# Mutating a minibinder against 8-oxo-dGTP diphosphatase

The starting design was a helical minibinder of 67 residues, which lay with its third helix and C-terminal tail against the target, 8-oxo-dGTP diphosphatase.

Target sequence: MSELWDLYDECRKPLNKTHIRGVPLLKGEYHIVVNIWTINRDGKILIDKRHPDKKFGGLWECTGGSVTIGEDSITGALRELDEEVGIKATPKELILIHSIRLADRFVDTYIVNKDVDIDSLVLQEEEVTEARFVTLNELDKLCLNNKIIIKERYKMYRDKIALYTR

Starting binder: MTEDERKVLAAIDLARNFDGSQDSLERIQDAIDAIDWSAVAETPDGQELLGLYDEVLSRMGLDYDDH

The predicted pose of the binder on its target:
């Protein structure tokens, strides 16, 4: 079954056009991607390990994925949290900390404060092989050692994440 | 103009002149790795560079595969 995306122009206005994931986007066409950093009561950050069969397998990342047809960014973020790690949150719990336009997509980055235990997570086995709560210092070391997928983007908003880890 | 602002402009120039080769990619990556991104994160040039680099990665089959 093919995943479908709604498309947007470079100003993030709807193009009222759907796109099949896996087909190259045309110049001037964008979809929306969400990234979510879950931070627990201890100020630790949820990271998960990308399945080894995927591109960049074995590297660490936050929760995320593509916003699909009929969703807005917040709806997609809530769905990805539930699907990937079994975290059920509400729209009020999501805090948008960063937005950027890349070559073929807008990326919205959220924080969610949720005091969940690692043992309560339900991982999506085809996407993720392991999950951890790590300190900000540990995450910085993983970034320095090229162990996280979104290294450059992490560096852009790392200080905003830091505010929620105290 | 700060040193990191100069590094961003130099990296933009490298990314715009990307020729599809591994050598060109490696020069871009080296330039990006030298930047203190916290200093340039909110600047238009820093954001432009990241978009250009994303396109370079895509052309080399190295794009980040979002879930």
């Amino acid at each position: 079954m093919s995943e479908l995306w709604d498309l947007y122009d470079e100003c993030r206005k709807p193009l009222n056009k759907t796109h099949i994931r896996g087909v190259p986007l045309l110049k001037g066409e964008y979809h929306i991607v969400v990234n979510i950093w879950t931070i627990n009561r201890d100020g630790k950050i949820l990271i998960d390990k990308r399945h080894p069969d995927k591109k960049f397998g074995g590297l660490w990342e936050c929760t995320g994925g593509s916003v699909t047809i009929g969703e807005d960014s917040i709806t997609g973020a809530l769905r990805e949290l539930d699907e990937e790690v079994g975290i059920k949150a509400t729209p009020k719990e999501l805090i948008l900390i960063h937005s950027i336009r890349l070559a073929d997509r807008f990326v919205d980055t959220y924080i969610v404060n949720k005091d969940v235990d690692i043992d309560s997570l339900v991982l999506q086995e085809e996407e993720v092989t392991e999950a951890r709560f790590v300190t900000l210092n540990e995450l910085d070391k993983l970034c320095l050692n090229n162990k996280i997928i979104i290294k450059e983007r992490y560096k852009m908003y790392r200080d905003k994440i830091a505010l929620y880890t105290r | 103009m700060t040193e990191d602002e100069r590094k961003v402009l130099a990296a933009i120039d490298l990314a715009r002149n990307f020729d599809g080769s591994q050598d060109s990619l490696e020069r871009i990556q080296d330039a990006i790795d030298a930047i203190d991104w916290s200093a340039v994160a909110e600047t238009p040039d820093g954001q432009e560079l990241l978009g250009l680099y994303d396109e370079v990665l895509s052309r080399m089959g190295l794009d980040y595969d979002d879930h």

The binder's Trp37, Ala41 and Leu50 gathered around target Met156, while its Asp54 paired with target Arg105. Along the tail, Tyr64 rested on target Phe56 and Ile149, and three aspartates met the target's lysines and arginines. Nothing was measured in the laboratory: every structure and effect was computed.

Step 1. Ala41Ile changed a loop residue touching target Met156, and Gly46Ala a helix 3 residue with no lasting target contact. Predicted affinity rose sharply, and this variant became the parent, the best design so far and the basis for further mutation. Ile41 reached target His98, Tyr157 and Lys160 as well as Met156. Ala46 made no lasting contact but may have steadied the helix; the two effects were not separated.

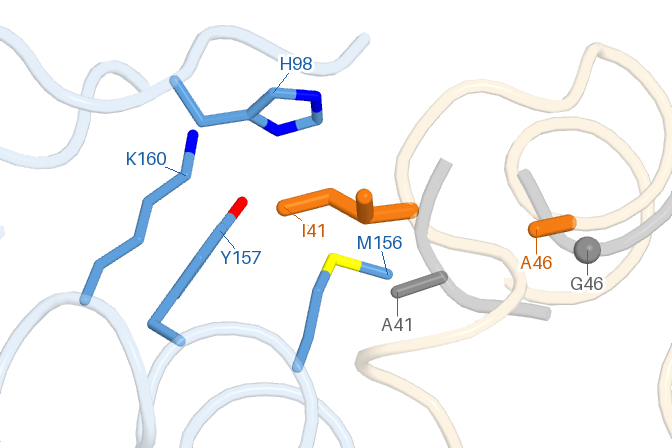
Ala41Ile and Gly46Ala with target His98, Met156, Tyr157 and Lys160, showing old side chains in gray, new ones in orange and target residues in blue. Here and below, any dashes link polar atoms that lie close in one sampled model; only those that persist from model to model count as bonds in the text.

Step 2. Ser38Asn and Glu55Asp replaced a serine grazing target Lys155, Met156 and Asp159 and a glutamate lying against target Ala103. Predicted binding was greatly reduced. Asn38 leaned on target Asp159, but Asp55, one methylene shorter than glutamate, apparently could not reach Ala103.

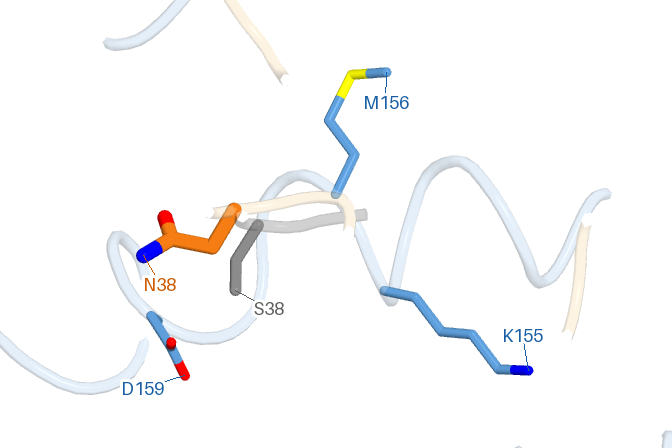
Ser38Asn with target Lys155, Met156 and Asp159.

Step 3. Gly61Glu and Asp66Ile altered the tail, where the Gly61 backbone hydrogen-bonded to target Lys55 and Asp66 engaged target Arg21, Val33 and Arg105. The variant was predicted to bind far more weakly. It docked differently, with Ile66 on target Phe56, perhaps because glycine's flexibility and the salt bridge to Arg105 were lost together.

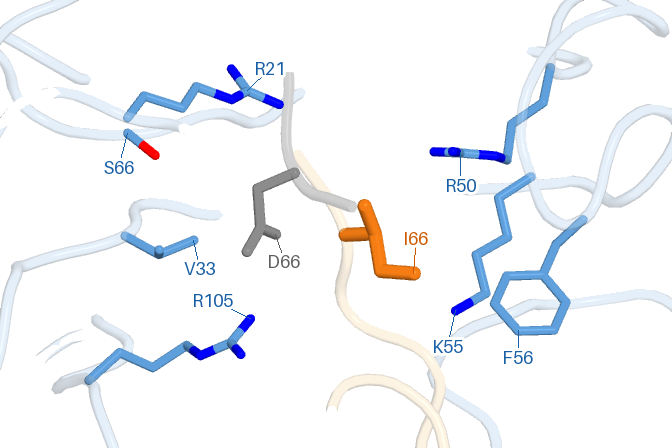
Asp66Ile with target Arg21, Val33, Arg50, Phe56 and Arg105.

Step 4. Ile41Ala, Gly51Ala, Asp66Tyr and His67Tyr were combined. Ile41 had covered the target's Met156 patch, Gly51 had skimmed its Leu102, Asp66 had paired with its Arg105, and His67 had hydrogen-bonded to its Glu61 and Glu127. Predicted binding was essentially unchanged, and the parent was kept. The new residues touched target Met156, Leu102, Val33 and Arg21, respectively. Either the lost contacts mattered little or gains offset them.

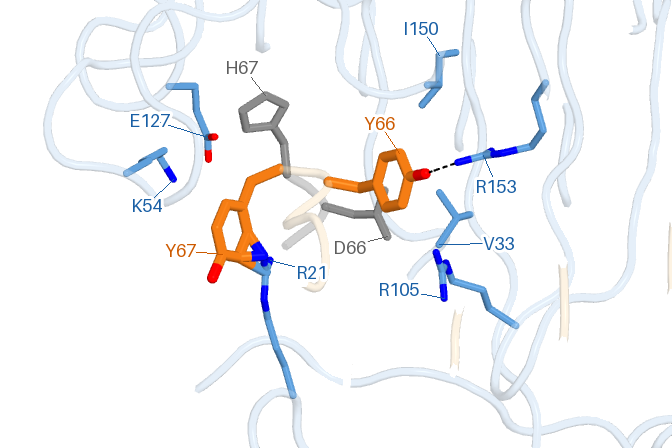
His67Tyr and Asp66Tyr with target Arg21, Val33, Arg105 and Glu127.

Step 5. Ser38Ala removed a hydroxyl near target Asp159, and Asp66Gln neutralized a partner of target Arg105. Predicted affinity fell. Gln66 made only glancing contact, while binder Asp65 left target Arg21 and Arg50 for Arg105 and Arg153, suggesting an unfavorable rearrangement of the tail.

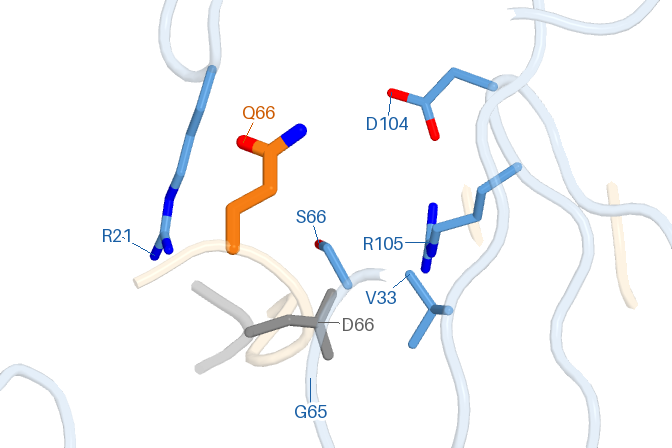
Asp66Gln with target Arg21, Val33, Asp104 and Arg105.

Step 6. Gln47Phe replaced a residue that lay on target Ile100 and hydrogen-bonded to the Arg101 backbone; Asp66Tyr again removed an acid facing target Arg105. The pair was predicted to weaken binding. Tyr66 hydrogen-bonded to target Arg105 and Arg153, and Phe47 met target His98 and Ile100. Since Tyr66 belonged to a tolerated set in step 4, the loss of glutamine's polar amide was the likelier cause.

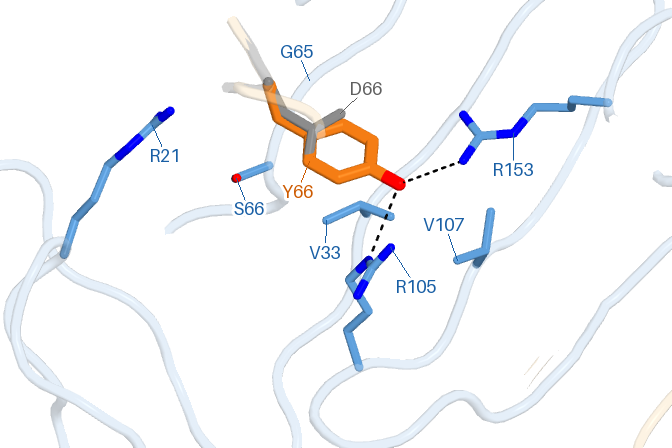
Asp66Tyr with target Arg21, Val33, Arg105 and Arg153.

Step 7. Glu55Ile and Asp63Glu changed the partners of target Ala103 and Lys55. They were predicted to be tolerated, with no clear gain, so the parent stayed. Ile55 still touched Ala103 and Glu63 kept the salt bridge, which probably explains the small effect.

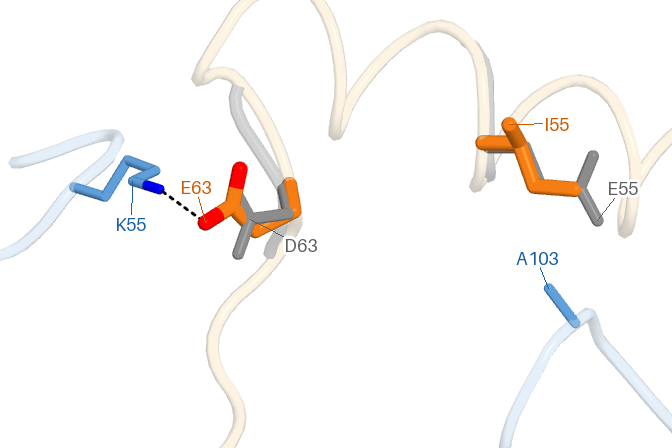
Asp63Glu and Glu55Ile with target Lys55 and Ala103.

Step 8. Ile32His and Glu42Ser replaced residues in light contact with the target, the first at Glu152 and the second at His98 and Lys160. Predicted affinity fell steeply. No reliable binding arrangement emerged, and those faint contacts do not explain the loss. Ile32 may instead have supported the binder's own fold.

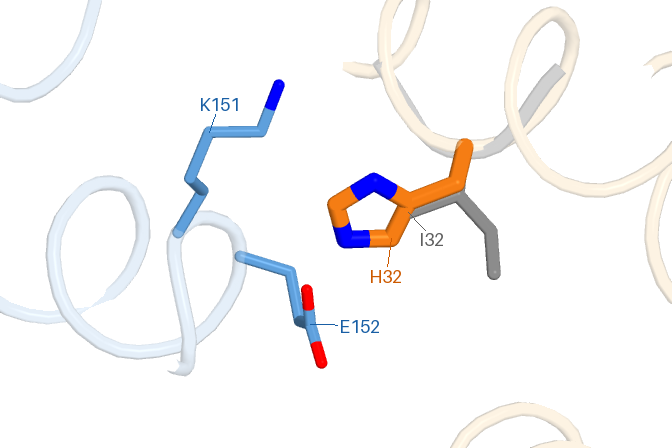
Ile32His laid onto the parent's pose, with target Lys151 and Glu152.

Step 9. Ile41Leu reshaped the side chain on target Met156, and Gly61Gln replaced the glycine bonded to target Lys55. Predicted binding was reduced. The binder sat differently, with Leu41 on target Gly58 and Leu59 and the Gln61 backbone bonded to target Ala103. As in step 3, losing glycine may have redirected the tail.

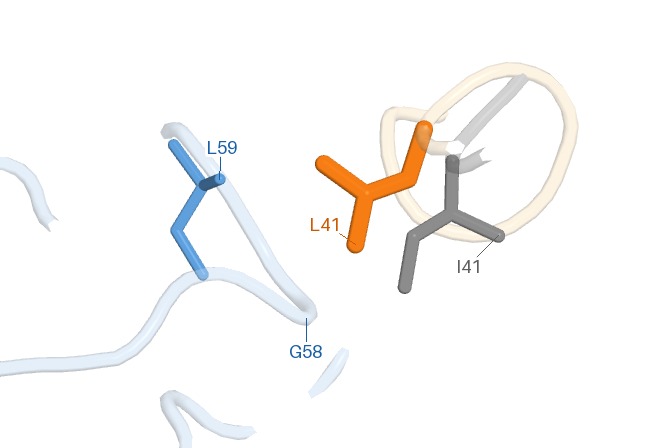
Ile41Leu with target Gly58 and Leu59, the parent laid onto the new pose.

Step 10. Asp33Phe, Glu55Tyr, Gly61Glu and His67Lys came together. Asp33 had formed salt bridges with target Lys151 and Lys155; the others had contacted target Ala103, Lys55 and the acidic pocket around Glu61, respectively. The set was predicted to be very damaging. In an altered pose, Phe33 lay on target Lys55 and Phe56, Tyr55 lost contact, and Lys67 paired with target Asp48, Glu61 and Glu84. Those pairings apparently could not offset the disruption.

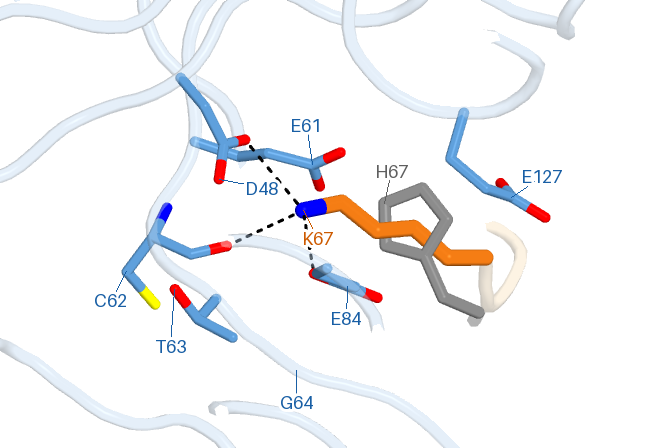
His67Lys with target Asp48, Glu61, Glu84 and Glu127.

Step 11. Gln47Phe again removed the amide bonded to target Arg101, now with His67Arg, at the residue bonded to target Glu61 and Glu127. The variant was predicted to bind more weakly. Arg67 paired with target Glu61 and Glu84 but approached the positive Arg50, while Phe47 touched only target Ile100. Repulsion or the lost backbone bond could have been responsible.

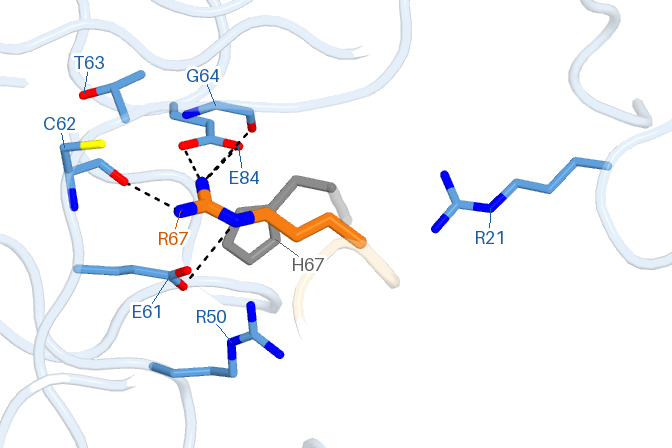
His67Arg with target Arg21, Arg50, Glu61 and Glu84.

Step 12. Glu42Asp shortened an acid near target Lys160, and Asp65Asn neutralized one paired with target Arg21 and Lys54. Predicted affinity dropped markedly. The binder shifted, and although Asp42 formed a salt bridge with Lys160, Asn65 merely brushed target Asp104 and Arg105. The charge at position 65 probably helped position the tail.

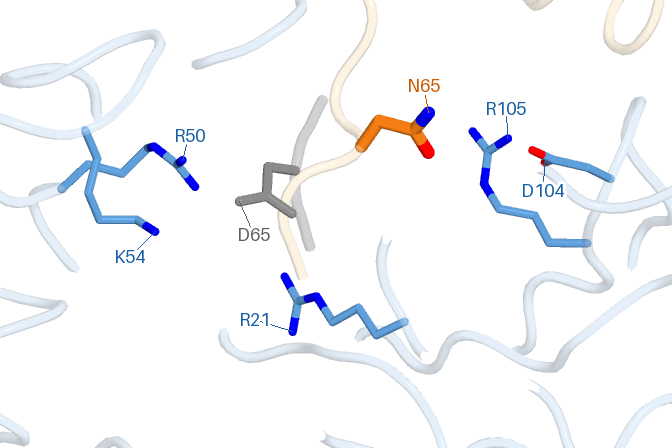
Asp65Asn with target Arg21, Arg50, Lys54, Asp104 and Arg105.

Step 13. Ile41Tyr enlarged the residue on the target's Met156 patch, and His67Ser shrank the one in its acidic pocket. They were predicted to weaken binding greatly. Tyr41 kept the same neighbors, but Ser67 moved to target Trp5, and binder Asp65 lost target Arg21, Arg50 and Lys54. Displacement of the tail was a plausible cause.

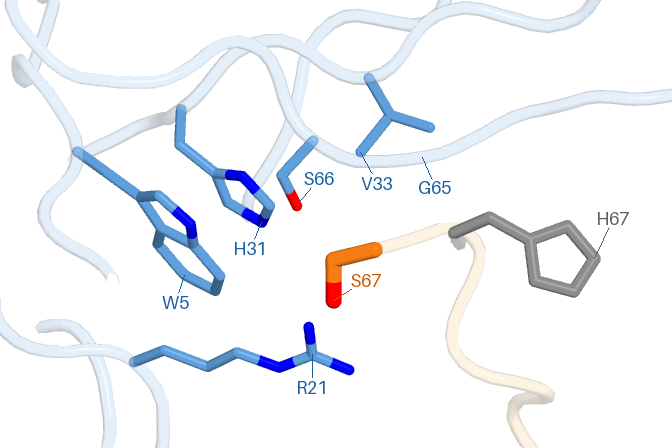
His67Ser with target Trp5, Arg21 and Val33, the parent laid onto the new pose.

Step 14. Ile41Ala trimmed the residue touching target His98, Met156, Tyr157 and Lys160, while Asp63Ser removed a salt bridge to target Lys55. Predicted binding improved, and this became the parent. Ala41 retained only Met156 and Ser63 made slight contact, but binder Gln47 gained a hydrogen bond to target His98, and binder Ile32 regained target Glu152. The helices may have seated better, although binder Asp65 lost its salt bridges. The result also hinted that Ala46 had mattered in step 1.

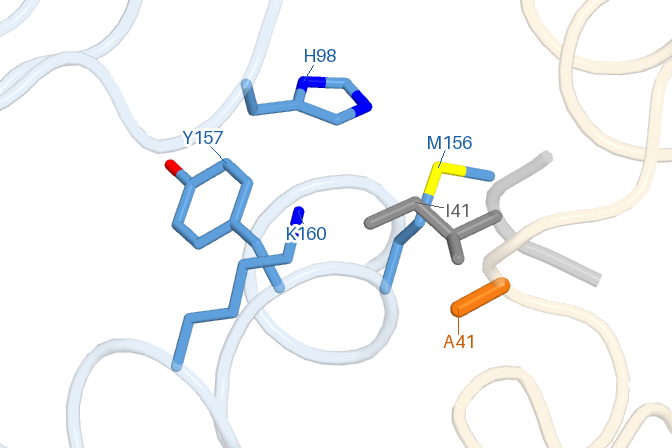
Ile41Ala with target His98, Met156, Tyr157 and Lys160.

Step 15. Trp37Glu, Gln47Glu, Asp54Val and Tyr64Phe changed residues whose target partners included Met156, His98, Arg105 and Phe56, respectively. Predicted affinity fell far below the parent's. The complex could not be modelled with confidence. Losing both a large nonpolar surface and a salt bridge was probably costly, but no single mutation could be blamed.

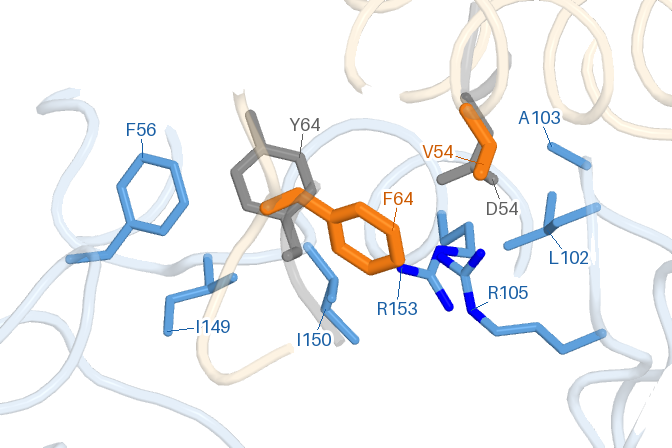
Asp54Val and Tyr64Phe laid onto the parent's pose, with target Phe56, Leu102, Arg105 and Ile149.

Step 16. Ser38Arg, Asp54Gln, Gly61Phe and Tyr64Val replaced residues lying by target Asp159, Arg105, Lys55 and Phe56, respectively. The combination was predicted to be damaging. The binder docked another way, with Arg38 paired to target Asp53 and Gln54 bonded to the target Ile150 backbone, though Val64 still touched Phe56. Asp54 and Gly61 may have helped set the earlier orientation.

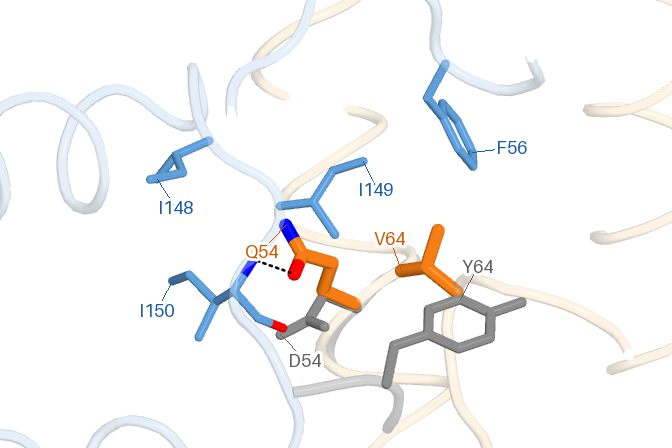
Asp54Gln and Tyr64Val with target Phe56, Ile149 and Ile150, the parent laid onto the new pose.

Step 17. Ala46Met replaced a residue grazing target Met156, and Leu62Met one grazing target Lys55 and Phe56. Predicted binding was much reduced. Met62 remained peripheral, while Met46 pressed against Met156. Binder Gln47 lost its bond to target His98, and binder Leu50 lost target Glu152 and Arg153, suggesting that bulk at position 46 pushed helix 3 away.

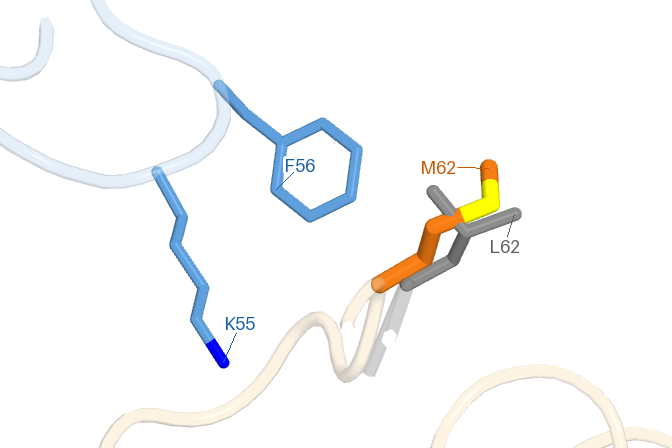
Leu62Met with target Lys55 and Phe56.

Step 18. Ser58Lys, Ser63Leu, Asp66Glu and His67Gly were combined. In this parent, Ser58 had no lasting contact, Ser63 only brushed the target around Lys55, and Asp66 and His67 lay loosely near its Arg21. Predicted affinity rose, giving a new parent. Lys58 paired with target Asp104, and Glu66 lay on target Val33 and formed salt bridges with Arg105 and Arg153. The Leu63 and Gly67 backbones bonded to target Lys55 and Arg21, respectively. Better charge pairing, aided by glutamate's longer reach, was a likely reason, although no mutation was isolated.

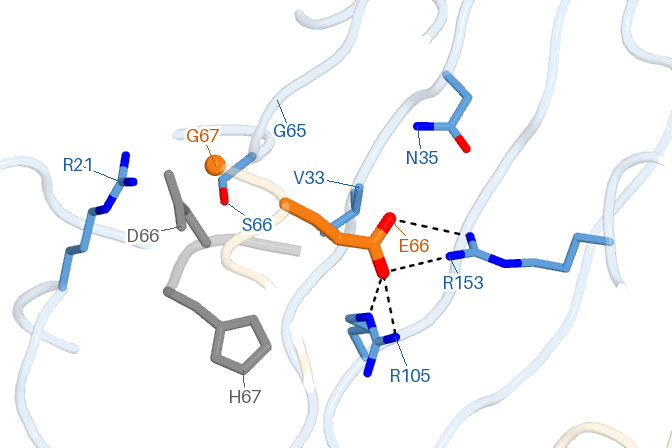
Asp66Glu and His67Gly with target Arg21, Val33, Arg105 and Arg153.

Step 19. Leu63Ser and Gly67His reversed two of those mutations, at residues whose backbones bonded to target Lys55 and Arg21. The variant was predicted to bind more weakly. The pose changed, with Ser63 bonded to target Arg153 and His67 to target Asn35 and Glu61. Thus Leu63, Gly67 or both seemed to contribute, perhaps by shaping the tail.

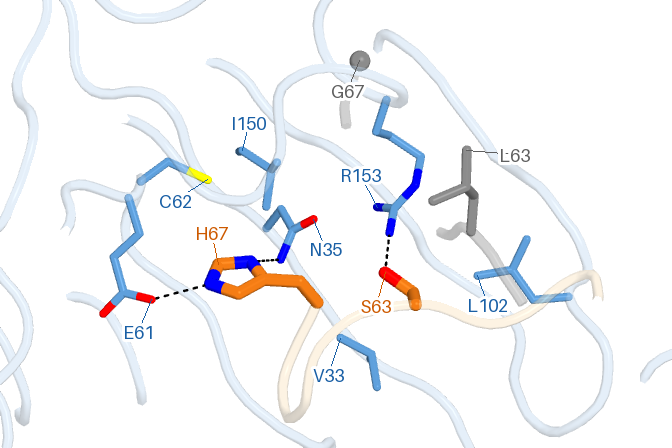
Gly67His and Leu63Ser with target Asn35, Glu61 and Arg153, the parent laid onto the new pose.

The best design was that of step 18. It differed from the start by Gly46Ala, Ser58Lys, Asp63Leu, Asp66Glu and His67Gly, and was predicted to bind far more tightly, in a confidently modelled complex.

Final binder: MTEDERKVLAAIDLARNFDGSQDSLERIQDAIDAIDWSAVAETPDAQELLGLYDEVLKRMGLLYDEG

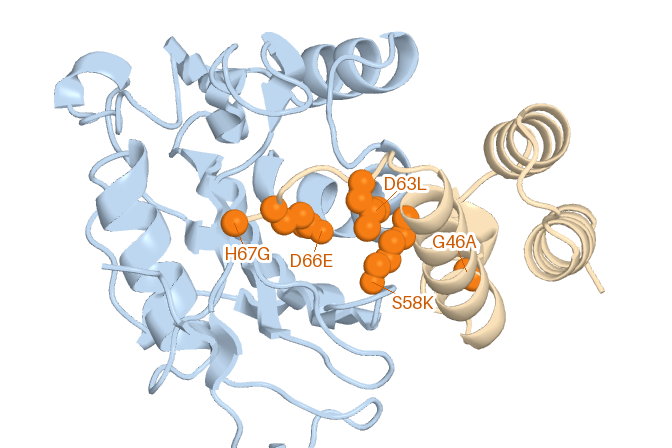
The final complex, with the target pale blue, the binder pale orange and side chains that differ from the start as orange spheres.

For this target, the predictions favor nonpolar contacts bordered by matched charges. The binder's Trp37 and Leu50 cover the target's Met156 region, and its Tyr64 covers target Phe56, Ile149 and Ile150. Alanine suits binder position 46 and suffices at 41, while glutamine at 47 supplies hydrogen bonds. Acids at binder positions 33, 42, 54, 65 and 66 meet the target's lysines and arginines, and lysine at 58 meets its Asp104. In the tail, the favored combination has glycine at 61 and 67 and leucine at 63.

The predictions argue against replacing binder Gly61, which always came with a different pose and weaker computed binding. They also disfavor bulk at 46, phenylalanine at 47, and neutralizing 54 or 65. Because every step changed several residues, each of these preferences remains an inference.